The target is a bacterial DNA-deoxyinosine glycosylase: MTLSTRPSVPESGGRLYGFPPAADANARVLILGSMPSEASLKAGAYYAHPRNRFWPVMGELLGFAPDSPYAERIQALKDHRIALWDTIGSCERTGSLDSAILRPEVNPLGDFLAAHSGIRLVCLNGSMSEKMWRTFALPQIDESQRASIRALRMPSTSPANARWRLEDLARVWGDALLPMLSPGL

The starting design is a 65-residue minibinder: QPPENPDEAFDEFMAAFEAEYGPENPSSGLGYDLDDPEDLLIFLQFFMDYMEQLYGDEADDIFGN

Folding the sequences together gives this model.
Amino acid sequence: MTLSTRPSVPESGGRLYGFPPAADANARVLILGSMPSEASLKAGAYYAHPRNRFWPVMGELLGFAPDSPYAERIQALKDHRIALWDTIGSCERTGSLDSAILRPEVNPLGDFLAAHSGIRLVCLNGSMSEKMWRTFALPQIDESQRASIRALRMPSTSPANARWRLEDLARVWGDALLPMLSPGL
Amino acid sequence: QPPENPDEAFDEFMAAFEAEYGPENPSSGLGYDLDDPEDLLIFLQFFMDYMEQLYGDEADDIFGN
């Protein structure tokens, strides 16, 4: 039954949409997730779960308070040439369980990357994000641009990654991000 | 041995999934193909079930950011 297309699939509770990309035209780095969590969708904000370390890590690296207004945090990322998006752009869910993610639709990452041709690094926030990137994003990307992009799986900022202290997350994320944001020689 | 973090848990999930469903092999009809909507549904359901056993209610935060 798990492969049945019809009688055992629960009725959809409606279509959920993720966020538009947060990016300026001069983006050099894309931080890519798989899809917003329920906490993020409810808040209308990237990485909104109160225990997710994304904003504390970015605040340490870029010099803003993680509890500053959301629009200011997003602008700080853009000012440092960092874009945010997710691979899955919409899906249908049952009204009762997140485990029934139905008819996912992938974001047009090929068009996005073509329009942001300065992106050279994609930071994948966790292993599912990396899997979604390899499966759904890479085939959308023109061959020459694909060769110019380094994709790097990052330790997840999720609170489930409890063994990673904030300081260690900031070190690893900083090692990846800070060289891309400094003026190059 | 239990995984130390969600990334190691993901590697164990992939091994368990492929032991059950075979390799990622879109051309042979053996294994699975995530471009097939039914295979994608099964993959995501298996992942969420697997992660819920390890992390409980925080499994949603592993999949969704």
């Amino acid at each position: 039954m798990t492969l049945s297309t019809r009688p055992s699939v629960p009725e959809s509770g409606g279509r959920l949409y993720g966020f538009p990309p947060a990016a300026d035209a001069n983006a050099r780095v894309l931080i890519l997730g798989s899809m917003p969590s329920e906490a993020s969708l409810k808040a209308g904000a990237y990485y909104a779960h109160p225990r997710n370390r994304f904003w504390p890590v970015m605040g340490e690296l870029l010099g803003f308070a993680p509890d500053s207004p959301y629009a200011e945090r997003i602008q700080a990322l853009k000012d440092h040439r960092i874009a945010l998006w997710d691979t899955i752009g919409s899906c249908e869910r049952t009204g009762s369980l997140d485990s029934a993610i139905l008819r996912p639709e992938v974001n047009p990452l090929g068009d996005f990357l073509a329009a942001h041709s300065g992106i050279r690094l994609v930071c994948l926030n966790g292993s599912m994000s990396e899997k979604m990137w390899r499966t759904f994003a890479l085939p959308q990307i023109d061959e020459s641009q694909r060769a110019s992009i380094r994709a790097l799986r990052m330790p997840s900022t999720s609170p489930a990654n409890a063994r990673w202290r904030l300081e260690d997350l900031a070190r690893v994320w900083g090692d990846a991000l800070l060289p891309m944001l400094s003026p190059g020689l | 041995q239990p995984p130390e973090n969600p990334d190691e848990a993901f590697d164990e999930f992939m091994a368990a999934f492929e032991a059950e469903y075979g390799p990622e092999n879109p051309s042979s009809g053996l294994g699975y193909d995530l471009d097939d909507p039914e295979d994608l549904l099964i993959f995501l359901q298996f992942f969420m079930d697997y992660m819920e056993q390890l992390y409980g209610d925080e499994a949603d935060d592993i999949f969704g950011n």

The site combines a target helix bearing Ser127, Met128 and Lys131 with several target loops, including one running through Ala160 to Arg163. The binder meets this surface with its N-terminal loop, three helices and C-terminal tail. All structures and outcomes here are computed, and none has been confirmed by experiment. Replacements are always in the binder, and target residues are marked as such.

## Round 1: position 38

What does p.Glu38Asp do in the binder's second helix? The calculation shows little change, and the starting design remains the running best. Neither acid keeps a lasting contact with the target, so shortening the side chain probably has little to disturb.

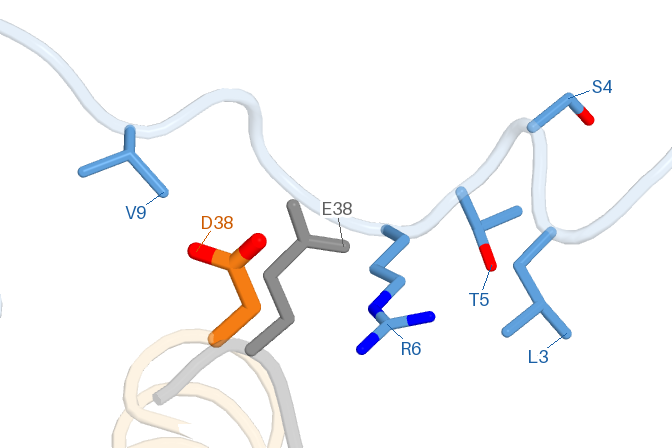
The replacement p.Glu38Asp, with the old side chain in gray, the new one in orange, and target residues including Leu3 and Arg6 in blue. Each close-up shows one of several predicted models, with close polar atoms joined by dashes; only those that persist from model to model count as bonds in the text.

## Round 2: position 5

How does p.Asn5Asp fare in the N-terminal loop? It is predicted to bind far better and becomes the running best. Asn5 only grazes target Asn161, whereas Asp5 rests against target Arg163 and forms a salt bridge with it. Binder Glu4 also gains a backbone hydrogen bond to that arginine. Asparagine and aspartate are nearly the same size, so the new negative charge is the likely cause.

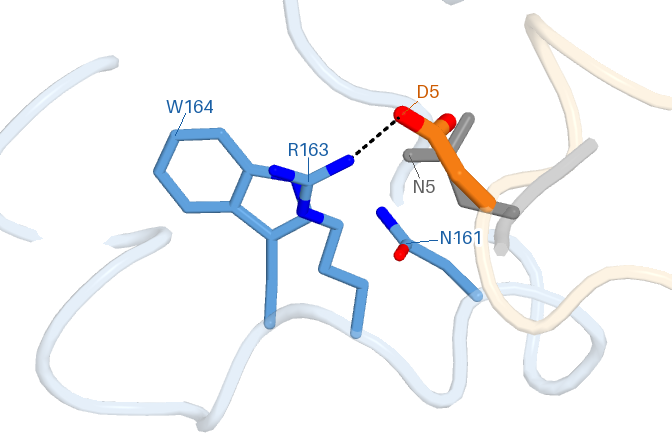
The replacement p.Asn5Asp with target Asn161, Arg163 and Trp164.

## Round 3: position 41

Does p.Leu41Val matter in the second helix? Predicted binding is about the same, and Leu41 stays. Leucine reaches target Leu102 and Pro104, while the shorter valine keeps only the first, suggesting that the extra reach adds little.

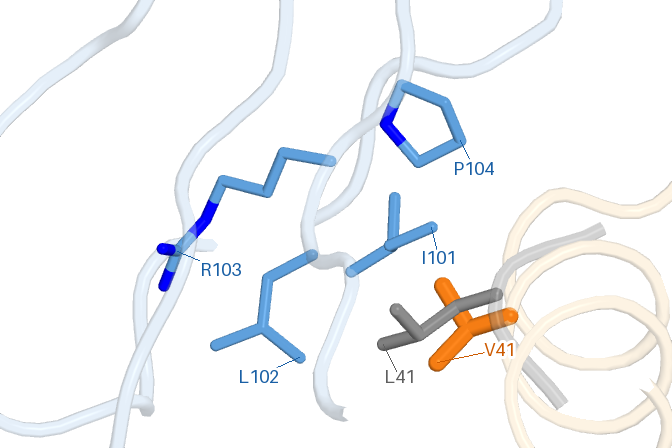
The replacement p.Leu41Val with target Ile101 through Pro104.

## Round 4: position 4

What follows from p.Glu4Tyr in the N-terminal loop? The calculation strongly disfavors it. Glu4 lies along target Ala162 and Arg163, hydrogen bonding backbone to backbone. Tyr4 merely brushes the arginine, and binder Asp5 loses its packing there too. A bulky, neutral ring seems to unsettle the pairing of the two loops.

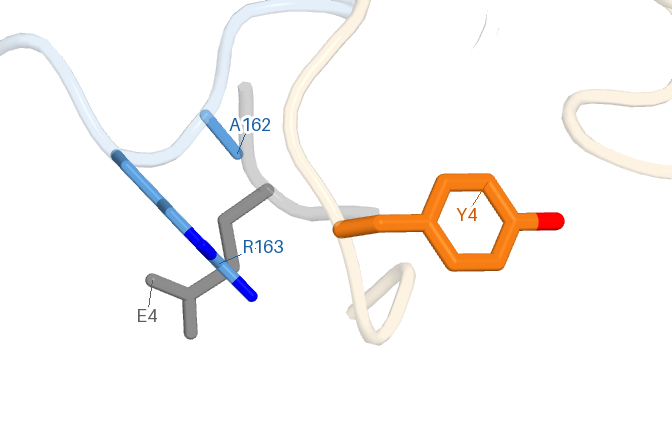
The replacement p.Glu4Tyr with target Ala162 and Arg163.

## Round 5: position 61

How does the third helix take p.Asp61Arg? The variant is predicted to bind far worse. Asp61 leans on target His49 and hydrogen bonds to the backbone of target Glu38 and Ala39. With arginine, the binder cannot be placed reliably. A carboxylate accepts hydrogen bonds from backbone amides, which arginine's long, positive side chain cannot do, and this may explain the loss.

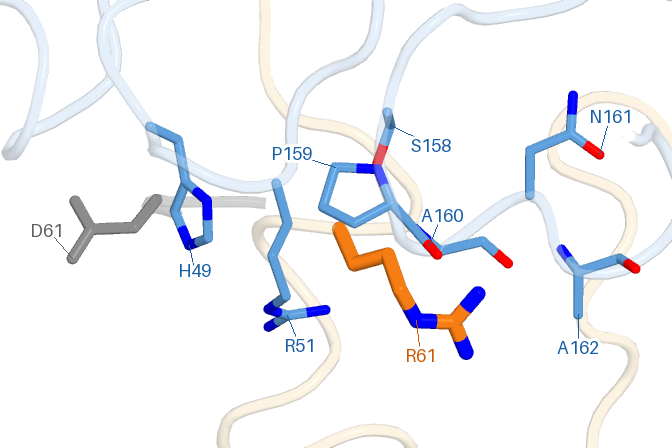
The p.Asp61Arg variant laid onto the earlier design's pose, with target His49, Arg51 and Ser158 through Ala162.

## Round 6: position 4

What about p.Glu4Lys, a charge reversal in the N-terminal loop? It is disfavored by the calculation. Lys4 gives up glutamate's hold on target Ala162 and Arg163 and finds no stable partner. Repulsion from the arginine is plausible, but neutral tyrosine costs more, so charge is unlikely to be the whole explanation.

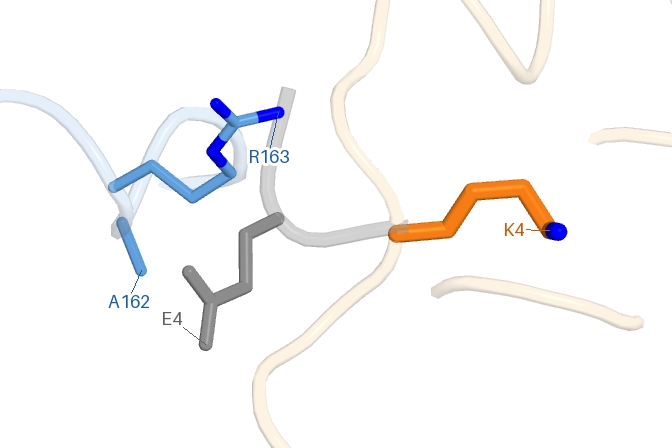
The replacement p.Glu4Lys with target Ala162 and Arg163.

## Round 7: position 5

Where does p.Asp5Ile, in the same loop, leave the design? It is predicted to bind far worse, so Asp5 stays. Isoleucine cannot form aspartate's salt bridge with target Arg163, and the modelled complex becomes uncertain. Since asparagine and isoleucine both trail aspartate badly, this position appears to need the charge.

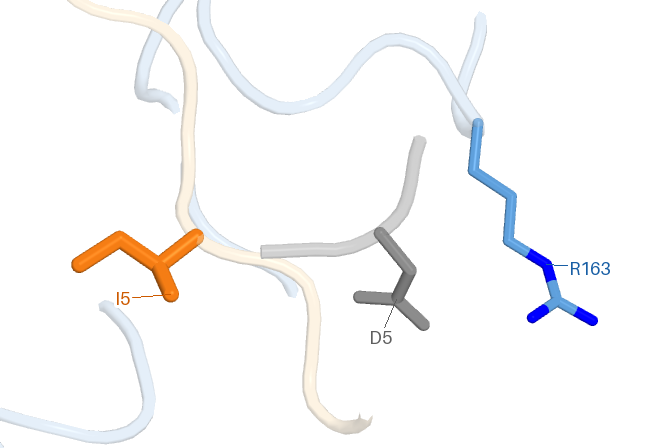
The p.Asp5Ile variant superimposed on the earlier design's pose, with target Arg163.

## Round 8: position 47

What is the effect of p.Phe47Ile in the second helix? The calculation disfavors it heavily. Both side chains touch target Met128, but with isoleucine the binder settles differently. Aromatic rings pair well with methionine, and a smaller, branched side chain may keep the contact without supporting the same fit.

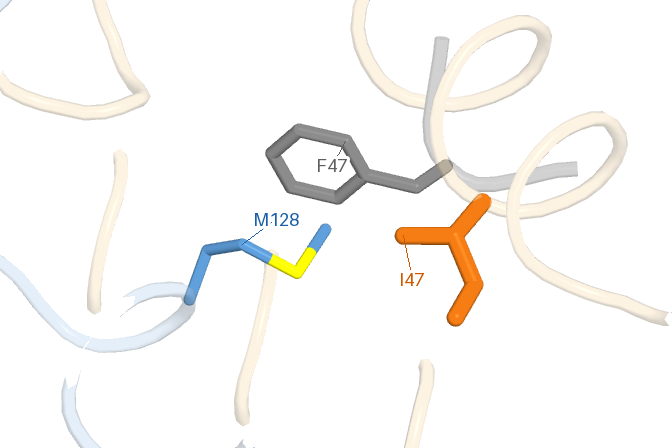
The replacement p.Phe47Ile with target Met128.

## Round 9: position 50

How does p.Tyr50Glu fare, a turn further along that helix? It is favored by the calculation and joins Asp5 in the running best. Tyr50 has no persistent target partner, and Glu50 only skims target Thr2. The binder moves, however: its Asp7 gains contact with target Gly126 and trades a side-chain hydrogen bond to target Ser127 for bonds involving the backbones, while its Glu4 loses some packing. The benefit may be indirect, since Glu50's own contact does not explain it.

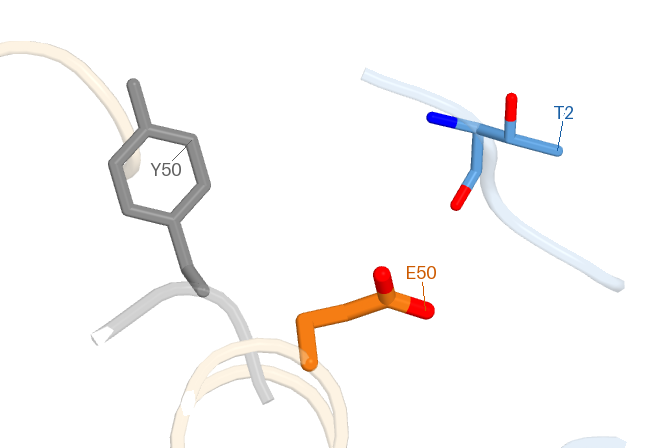
The replacement p.Tyr50Glu with target Thr2.

## Round 10: position 7

What happens with p.Asp7Ser, early in the first helix? Predicted binding is far worse. Asp7 nestles against target Gly126, Ser127 and Ser156, hydrogen bonding to the backbone of both serines. The variant yields no dependable arrangement, perhaps because a shorter, uncharged side chain cannot bridge these two target segments.

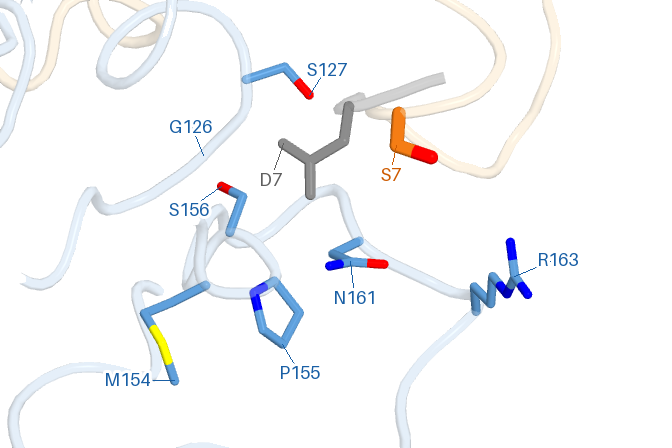
The p.Asp7Ser variant laid onto the earlier design's pose, with target residues including Gly126, Ser127 and Ser156.

## Round 11: position 10

How does the first helix respond to p.Phe10Glu? This replacement is strongly disfavored by the calculation. Phe10 lies across target Ser127, Met128 and Lys131. Glu10 instead hydrogen bonds to target Ser127 and the backbone of target Met128, while binder Asp7 loses a bond to that serine. The new polar contacts apparently cannot repay the lost ring packing.

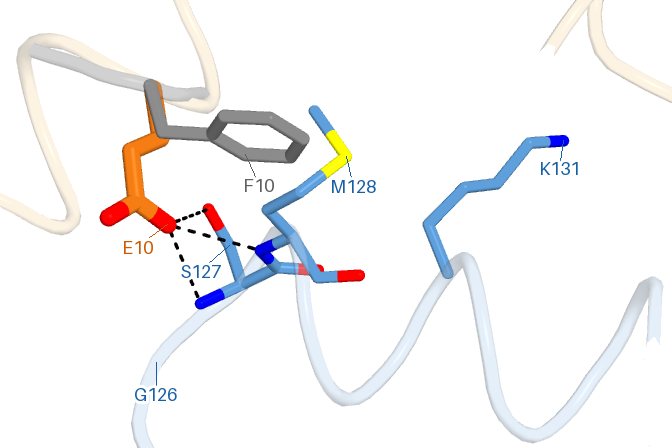
The replacement p.Phe10Glu with target Gly126, Ser127, Met128 and Lys131.

## Round 12: position 6

What does p.Pro6Ala do at the start of the first helix? The design is predicted to bind worse. Pro6 sits against target Ala160 and Asn161. Alanine keeps the former contact and makes a backbone hydrogen bond to the latter, but binder Asp7 and Asp61 each lose hydrogen bonding. Proline's rigid ring may help hold the interface in register.

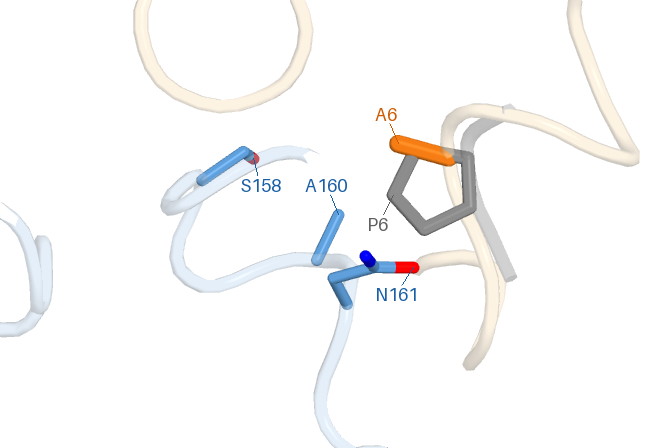
The replacement p.Pro6Ala with target Ser158, Ala160 and Asn161.

## Round 13: position 46

Does p.Phe46Met make a difference in the second helix? The calculation is essentially indifferent, and the running best stands. Phe46 touches target Leu3 and Pro7, while Met46 holds neither. These contacts with the target's N-terminal tail seem to be worth little.

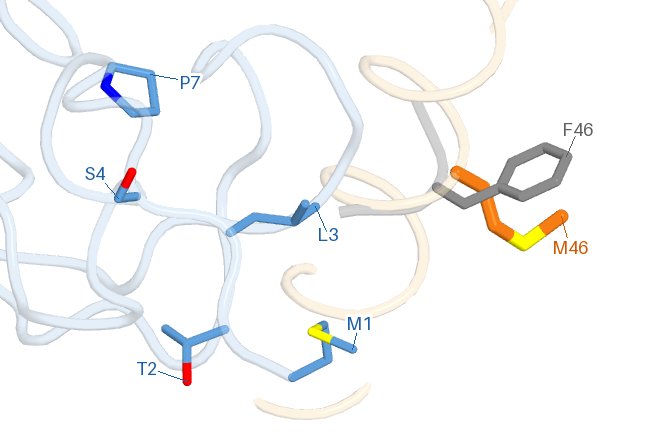
The replacement p.Phe46Met with target Met1 through Ser4 and Pro7.

## Round 14: position 46

And p.Phe46Leu at the same position? It is predicted to bind about as well and is not kept. Leucine retains target Pro7 and exchanges target Leu3 for Met1. With phenylalanine, methionine and leucine faring alike, a precise shape appears unnecessary here.

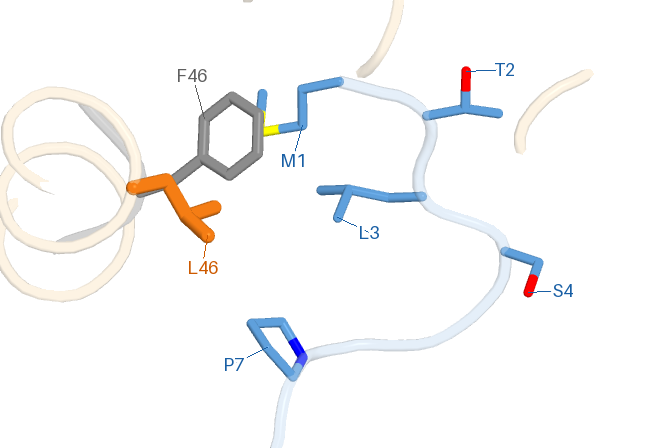
The replacement p.Phe46Leu with target residues including Met1, Leu3 and Pro7.

## Round 15: position 13

What comes of p.Phe13His in the first helix? The prediction hardly moves, so Phe13 stays. The more polar ring loses contact with target Met1, and binder Phe17, Tyr21 and Phe46 lose their packing with target Leu3. Again, the target's tail seems to contribute little.

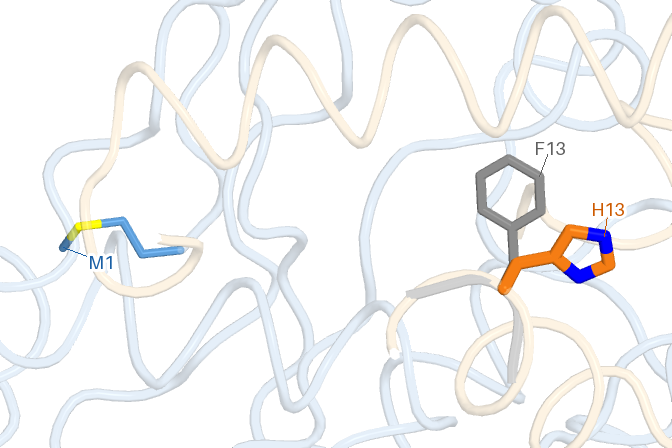
The replacement p.Phe13His with target Met1.

## Round 16: position 10

How does p.Phe10Arg fare in the first helix? The calculation disfavors it sharply. The ring that covers target Ser127, Met128 and Lys131 is gone, and the binder's placement becomes unreliable. A positive group probably suits neither the nonpolar methionine nor the like-charged lysine.

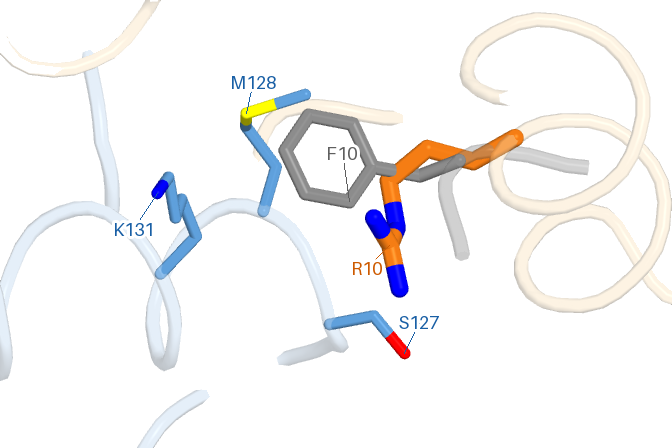
The replacement p.Phe10Arg with target Ser127, Met128 and Lys131.

## Round 17: position 10

What if the replacement there is nonpolar, as in p.Phe10Met? It is predicted to bind far worse, with no trustworthy structure from which to read new contacts. Taken with glutamate and arginine, this suggests that the patch around target Met128 needs phenylalanine's flat, rigid shape as well as its hydrophobicity.

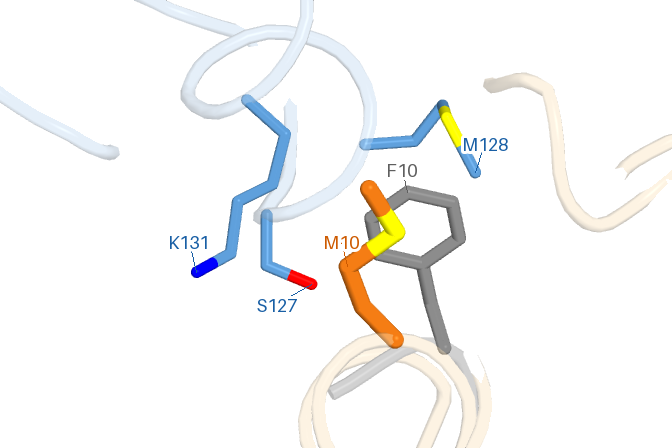
The replacement p.Phe10Met with target Ser127, Met128 and Lys131.

## Round 18: position 41

What does p.Leu41Phe change in the second helix? Predicted binding stays level, and leucine is retained. In the running best, Leu41 now meets target Pro104 and Phe136, and the ring adds target Val106. As with valine, altering the size of this hydrophobic side chain seems to matter little.

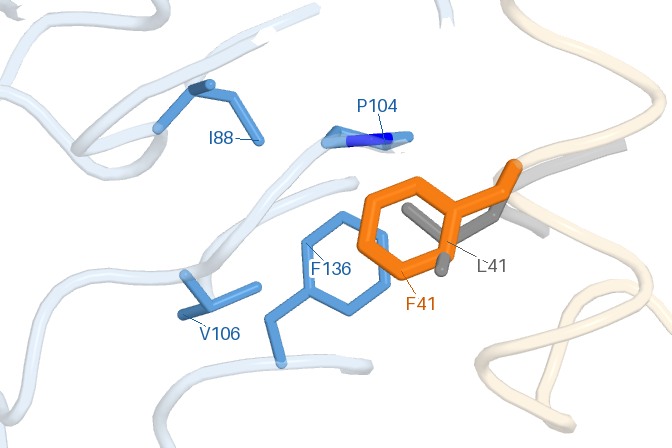
The replacement p.Leu41Phe with target Ile88, Pro104, Val106 and Phe136.

## The resulting design

The best design overall carries p.Asn5Asp+p.Tyr50Glu and is predicted to bind far better than the start, with a confidently modelled interface: QPPEDPDEAFDEFMAAFEAEYGPENPSSGLGYDLDDPEDLLIFLQFFMDEMEQLYGDEADDIFGN

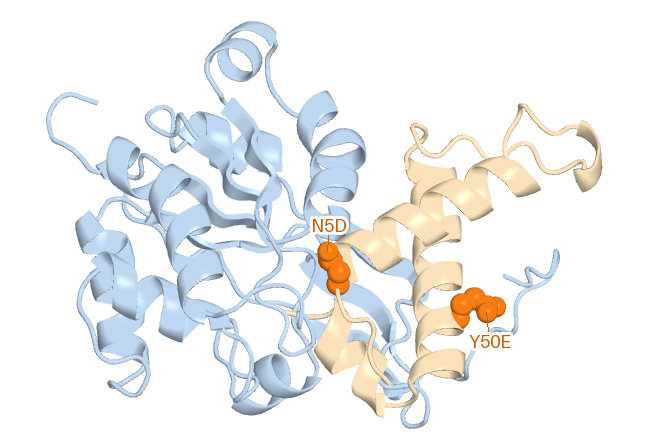
The whole final complex, with the target in pale blue, the binder in pale orange and the side chains that differ from the start as orange spheres.

## What this target wants

The predictions favor an acidic N-terminal segment on the binder: Glu4 along the backbone of target Ala162 and Arg163, Asp5 paired with that arginine, and Asp7 bonded to target Ser127 and Ser156, with a rigid Pro6 between the aspartates. They also favor phenylalanine at binder positions 10 and 47, against target Met128, and aspartate at binder position 61, near target His49. Glutamate is preferred to tyrosine at binder position 50, for reasons the contacts leave unclear.

The calculations argue against removing or reversing those negative charges, loosening the proline, or exchanging either ring for a nonaromatic side chain, even a hydrophobic one. Binder positions 13, 38, 41 and 46 tolerate the replacements tried, and contacts with the target's N-terminal tail appear to add little to predicted binding.